# Designing a minibinder against an ArsR/SmtB family transcription factor

The target is an ArsR/SmtB family transcription factor from Enterococcus faecium.

Target sequence: MNGHDRLKTELESLSDFLAALGDRKRQSILIRLLNEKSCHGLQVGELTDDTGLSRPAVSHHLKILKDADLLEVREEGTKNFYDKVHI

Starting binder: SSKAALVKIFDAILKKVKSMIKSFSKLNGEEGEEVEEEAEEILKKAEEVAEDIEGEDEETFMNKLKDAVKLLRKILDIMQKYLDN

Structure prediction before any mutation:
């Protein structure tokens, strides 16, 4: 792999990661997940209650954070639980 | 704390951006050195914005982190545009 191709790939990946990290609402969700002491994770409703964001907004930001590998999702029946990734 | 974790992530990204600027400069000669100078100036501003933010209240912390991340994204955009041309 030449140096230009490697650099371009790294630039694209880091840019996506930074875009996800730089949003105030996404930061609020990440902070809430990082403060959660249980190992069970949180549901969307708990995040809406704790952040004050609407349910559609929370769901939207959670998908972006998941796609950027900043959080994990665990399915339990029909419920989705969101938790921080190891940092 | 949760702020500490976010700061740790930001610091790792900052080190990576610094490394990428050096790689960019070495691969692109004299034009790379000019872009490096511009990128380093922006990087210094990002470091200043993010200086000791962990002790700030949550709103100030989030705003400063957002601003610092925006500055790092500007650096990446500059390098990306050069490589695309």
């Amino acid at each position: 792999m030449n140096g230009h191709d490697r650099l371009k790939t790294e630039l694209e990946s880091l840019s996506d990661f930074l875009a996800a990290l730089g949003d105030r609402k996404r930061q609020s969700i990440l902070i809430r997940l990082l403060n959660e002491k249980s190992c069970h994770g949180l549901q969307v409703g708990e995040l809406t209650d704790d952040t004050g964001l609407s349910r559609p907004a929370v769901s939207h930001h959670l998908k972006i954070l998941k796609d950027a590998d900043l959080l994990e999702v665990r399915e339990e029946g029909t419920k989705n639980f969101y938790d921080k990734v190891h940092i | 704390s949760s702020k500490a974790a976010l700061v740790k992530i930001f610091d790792a990204i900052l080190k990576k951006v610094k490394s990428m600027i050096k790689s960019f400069s070495k691969l692109n000669g004299e034009e790379g050195e000019e872009v490096e100078e511009e990128a380093e100036e922006i990087l210094k501003k990002a470091e200043e914005v993010a200086e000791d933010i962990e002790g700030e209240d949550e709103e100030t912390f989030m705003n400063k982190l957002k601003d610092a991340v925006k500055l790092l994204r500007k650096i990446l955009d500059i390098m990306q545009k050069y490589l695309d041309n």

All structures and binding outcomes here are computational predictions, and none has been measured experimentally.

## The start of helix 1 and the face of helix 3

Trial 1 makes S2A, and binding by this variant is predicted to surpass that of the starting design. The serine version cannot be placed on the target with confidence, whereas A2, at the start of binder helix 1, rests against the target's I31 and L34. A methyl group probably suits these nonpolar neighbours better than a hydroxyl does. This variant becomes the parent, the design on which further mutations are made.

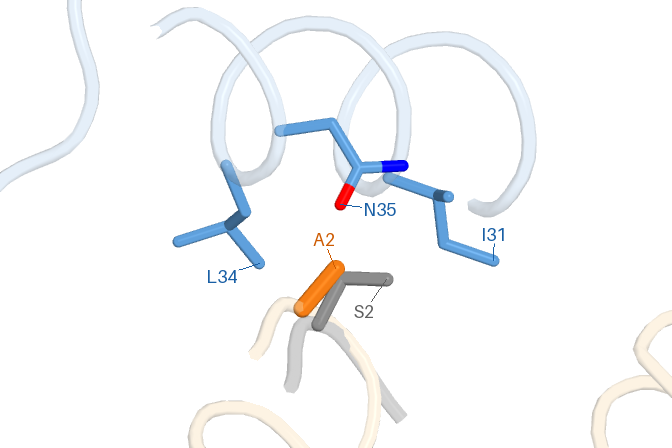
S2A beside target I31, L34 and N35, with the old side chain gray, the new one orange and target residues blue. The close-ups each come from a single predicted structure, whose polar contacts are dashed; the text goes by what most predictions agree on, which may be fewer bonds.

Trial 2 combines A5H and V69M, and the predicted association seems to hold. In helix 1, H5 keeps alanine's contact with target L34 and adds I87. In helix 3, M69 trades target L18 and G22 for L21. Binder L27 gains a contact while A2 and L72 lose ground, so the changes may cancel. The parent stays.

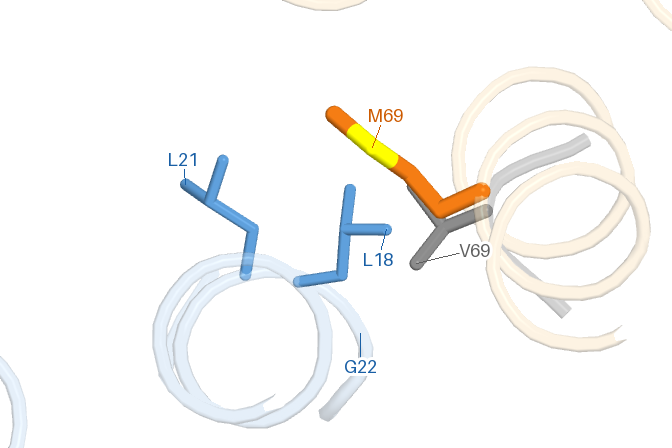
V69M with target L18, L21 and G22.

Trial 3, M62E with L83M, is predicted to bind worse than the parent. In helix 3, M62 lies against target R24, S28 and I31; glutamate gives up that packing for a salt bridge to R24. M83 keeps target H4 and L7 but loses K8, and binder I9, K16 and E58 also lose contacts. The salt bridge may be poor compensation, though either mutation could be responsible. Both are dropped.

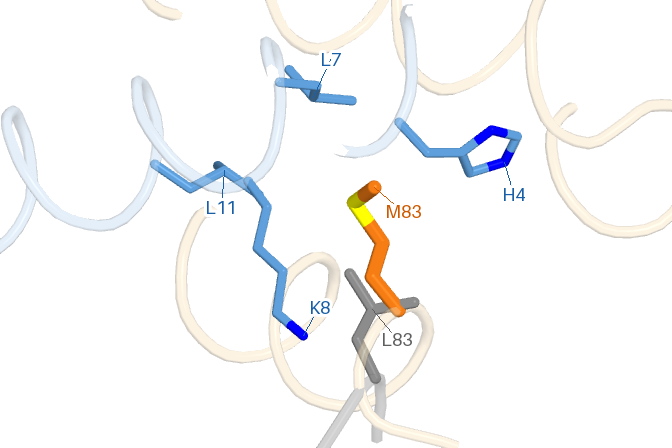
L83M with target H4, L7, K8 and L11.

Trial 4 makes L72I, and its predicted binding trails the parent's. Both side chains touch target L18, but binder A2 and E58 now lose target I31, and K16 loses target L14. Isoleucine branches close to the backbone, which may shift how helix 3 sits. Leucine stays.

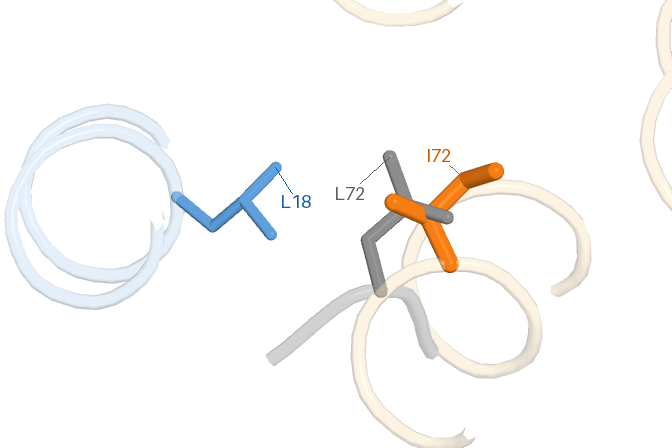
L72I with target L18.

## Positions 9 and 62

Trial 5 pairs I9M with M62Q, and the predicted association improves greatly. In helix 1, M9 keeps target F17 and exchanges I87 for L21 and L70. Q62 still lies against target R24 and I31, adds Q27, and hydrogen-bonds to S28 and the R24 backbone. Its neutral amide seems suited to a site that mixes polar and nonpolar groups, although the credit cannot be divided between the mutations. Both carry forward, despite binder L6 losing target L30.

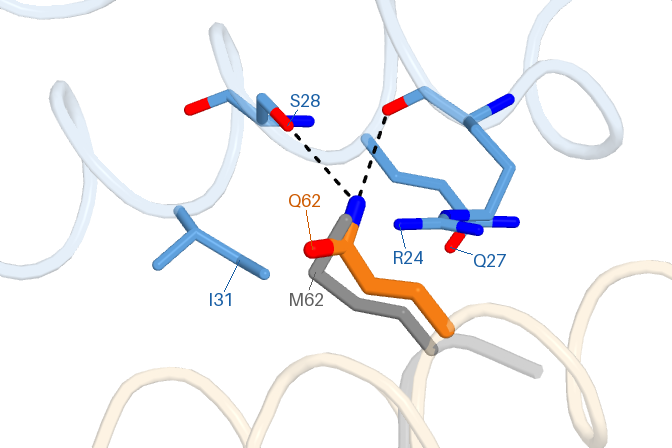
M62Q with target R24, Q27, S28 and I31.

## Position 2 and sites along helix 3

Trial 6, A2R with L83R, is predicted to bind far worse than the parent. R2 leaves target I31 and L34 for N35. R83 hydrogen-bonds to target H4 and still touches K8, but loses L7. Binder M9 and Q62 also shed contacts. Both sites exchange nonpolar packing for a long, charged side chain, so either could be costly. Neither mutation is kept.

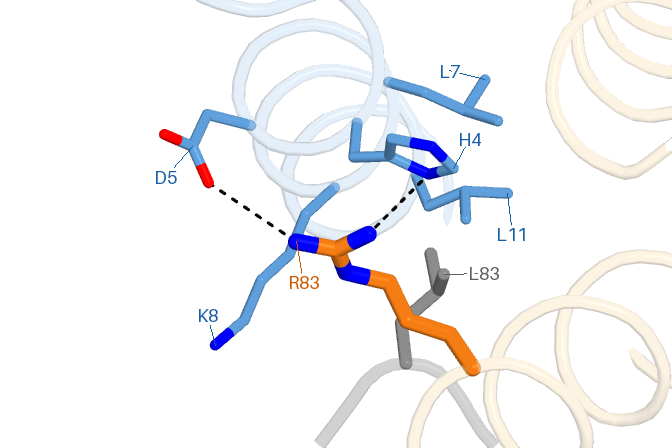
L83R with target H4, D5, L7, K8 and L11.

Trial 7 makes K64M, and predicted binding resembles the parent's. Neither side chain at this helix 3 position touches the target consistently, which likely explains the indifference. K64 stays.

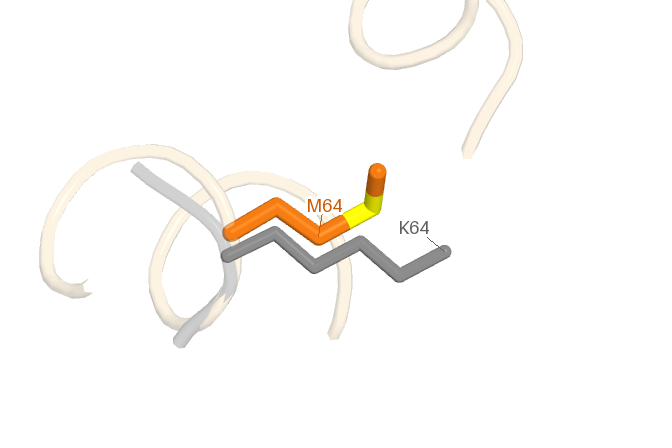
K64M, with no target residue close enough to be drawn.

Trial 8 makes A2M, and the predicted association deteriorates sharply. M2 keeps target L34 but swaps I31 for N35, while binder Q62 stops packing against target R24. Because this mutation comes alone, it teaches more than trial 6: being nonpolar is not enough at position 2, where space appears tight. Alanine stays.

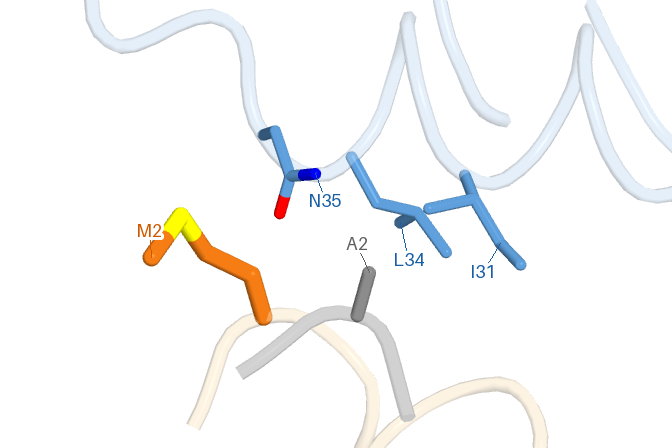
A2M with target I31, L34 and N35.

Trial 9, A2V with M79L, is predicted to be far worse than the parent. V2 keeps target I31 and L34 and adds N35. L79 touches target L11 as methionine does, and binder L83 now reaches it too. These added contacts do not explain the decline. Crowding at position 2 would fit trial 8, but M79L may contribute. Both are dropped.

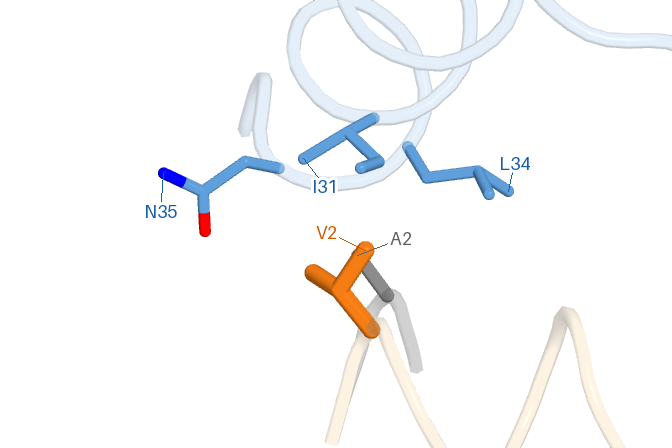
A2V with target I31, L34 and N35.

Trial 10 combines E58R and K81N in helix 3, and binding is predicted to exceed the parent's. R58 lies against target I31 just as glutamate does, and position 81 has no lasting target contact in either form. The contacts offer no explanation, and neither mutation is tested alone. Both enter the parent.

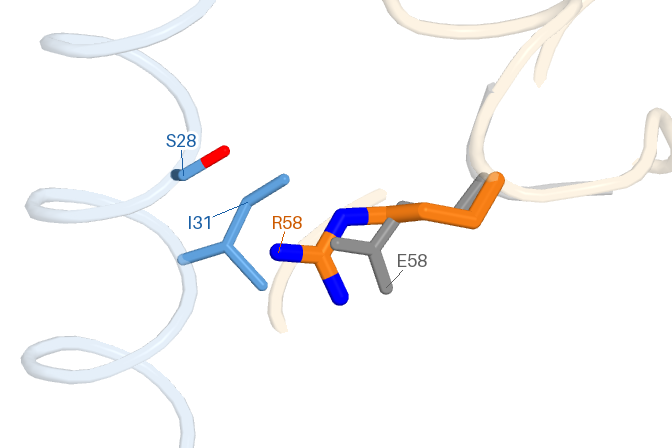
E58R with target S28 and I31.

Trial 11 makes L72F, and the predicted association is essentially unchanged. F72 keeps the contact with target L18, while binder L76 loses its own. Since the larger ring is tolerated, the setback with isoleucine more likely reflects branching than bulk. The parent keeps L72.

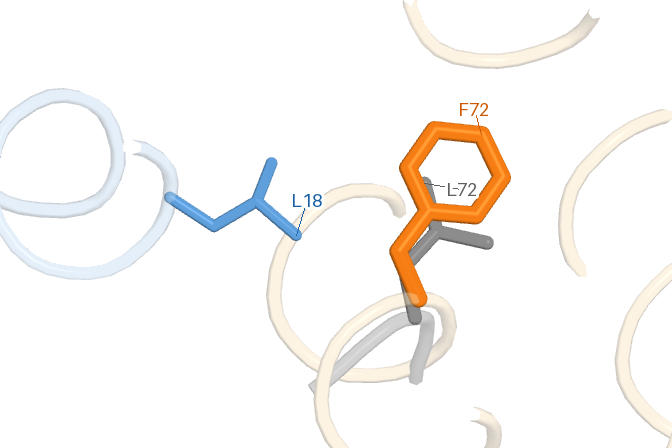
L72F with target L18.

## Around the target's R24 and E10

Trial 12, V17T with E59D, is predicted to be equivalent to the parent. Position 17 in helix 1 only grazes target L14, whether valine or threonine. D59 in helix 3 retains the backbone hydrogen bond to target R24 and adds a salt bridge with it. A new ion pair need not bring a net gain, perhaps because charged groups must give up water to form it. Neither mutation is adopted here.

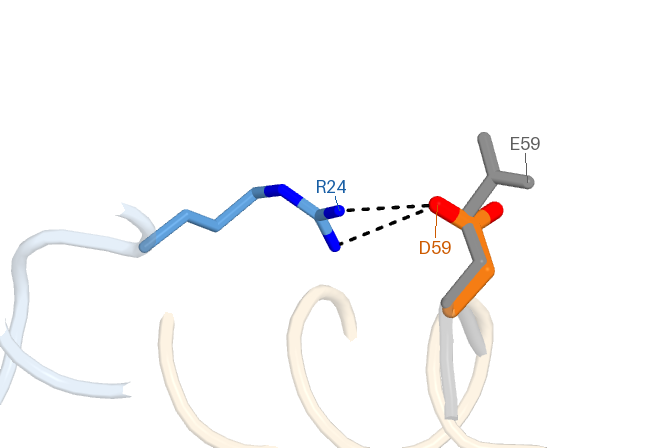
E59D with target R24.

Trial 13 combines M20K, E41K and E59D, and predicted binding surpasses the parent's. In helix 1, K20 preserves methionine's packing against target L7, E10 and L11 and adds a salt bridge to E10. D59 again pairs with target R24, and position 41 in helix 2 remains without a stable target contact. Elsewhere, binder L6 regains target L30, while M9 loses L21 and L76 loses L11.

Lysine's nonpolar stem and charged tip make M20K a plausible source of the gain, especially as E59D brings no evident benefit in trial 12. Still, no variant isolates it. All three mutations carry forward.

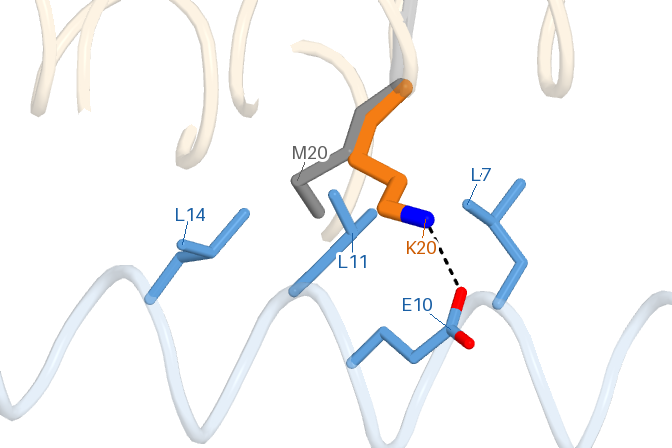
M20K with target L7, E10, L11 and L14.

## The face of the target's N-terminal helix

Trial 14 pairs N63D with L76F in helix 3, and the predicted association falls off steeply. N63 hydrogen-bonds to target R24 and packs against it; aspartate replaces both interactions with a salt bridge. F76 adds target L11 to leucine's L14, S15 and L18. Binder K20 and L27 gain contacts, but V69 loses target L21. The ring may crowd the interface, or D63 may sit poorly near binder D59. Both are dropped.

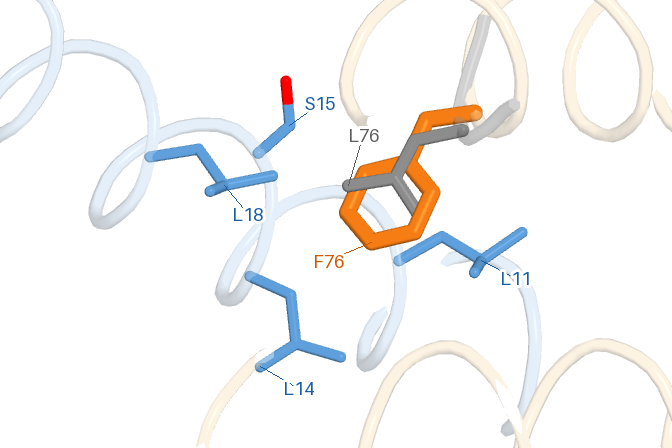
L76F with target L11, L14, S15 and L18.

Trial 15, L27G with V69K, is predicted to be far worse than the parent, and the binder can no longer be placed with confidence. In the parent, L27 covers target G3 and L7, and V69 sits against target L18, L21 and G22. Glycine removes a side chain and can loosen helix 1, while lysine brings a charge to a nonpolar patch. Either could account for the loss, and neither is kept.

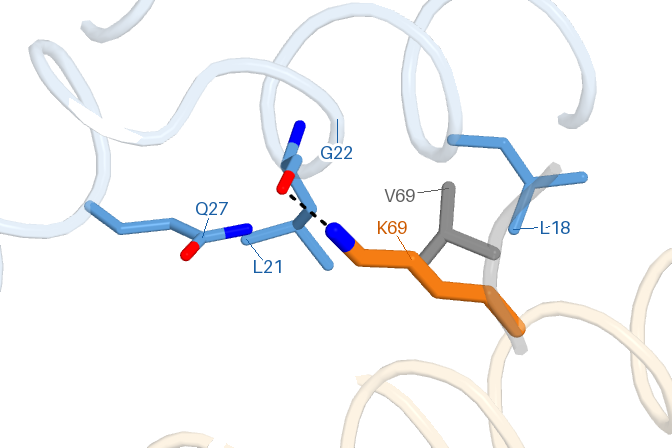
V69K with target L18, L21, G22 and Q27.

Trial 16 makes L83Y, and predicted binding matches the parent's. Y83 keeps the packing against target H4, L7 and K8 and adds a hydrogen bond to H4. Binder I13 and L27 gain contacts, but N28 loses its hydrogen bond to target H4 and D84 its salt bridge with target K8. This looks like an even exchange, and L83 stays.

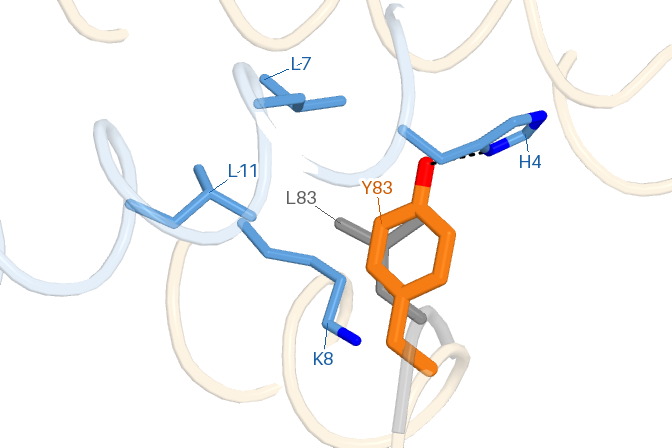
L83Y with target H4, L7, K8 and L11.

Trial 17 combines A5M, I53L and L76V, and the predicted association holds steady. M5 adds target I87 to L34, while loop position 53 makes no regular target contact either way. V76 keeps target S15 and gains L11 but gives up L14 and L18. Binder I13 and K20 pick up target L14, possibly compensating, and L83 loses target H4. The parent is unchanged.

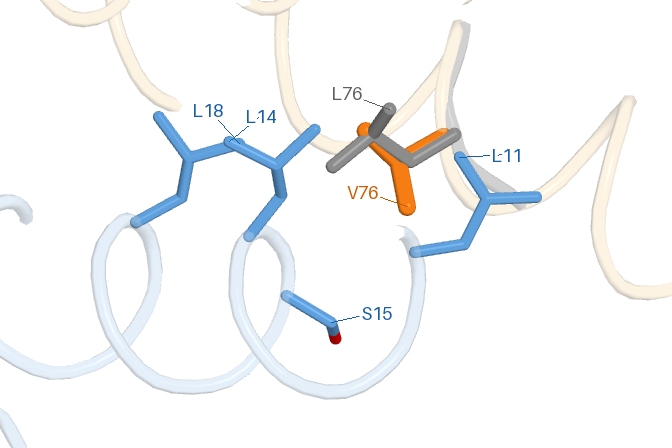
L76V with target L11, L14, S15 and L18.

## What the target asks of a binder

The best design comes from trial 13 and carries S2A, I9M, M20K, E41K, E58R, E59D, M62Q and K81N. It is predicted to bind far better than the start, with a confidently modelled interface.

Final binder: SAKAALVKMFDAILKKVKSKIKSFSKLNGEEGEEVEEEAEKILKKAEEVAEDIEGEDRDTFQNKLKDAVKLLRKILDIMQNYLDN

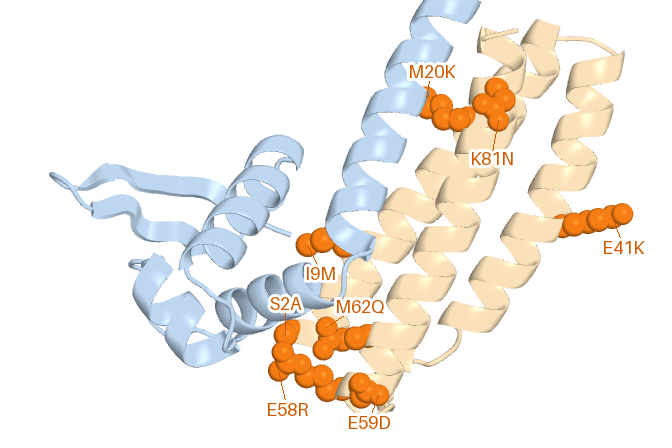
The whole final complex, with the target pale blue, the binder pale orange and side chains that differ from the start as orange spheres.

The predictions favor a largely nonpolar face on binder helices 1 and 3. Position 2 does best with alanine, which joins L6 against target I31 and L34. Binder M9 meets target L70 and I87, while I13, V69, L72 and L76 gather around target L18. Binder F24, L27, M79 and L83 cover the stretch around target L7 and L11. There is room for histidine or methionine at binder position 5, phenylalanine at 72 and tyrosine at 83, though without predicted gain.

At polar sites, the predictions favor side chains that pack as well as bond: binder K20 against target E10, and the neutral amides Q62 and N63 around target R24. Binder D59, N28 and D84 add polar links to target R24, H4 and K8, respectively.

The clearest things to avoid are methionine at position 2, probably along with other large residues there, and isoleucine at 72. On evidence from combined mutations only, the predictions also discourage acids at 62 or 63, glycine at 27, lysine at 69, phenylalanine at 76 and arginine at 83. Above all, they favor preserving a close fit over adding a charged interaction at its expense.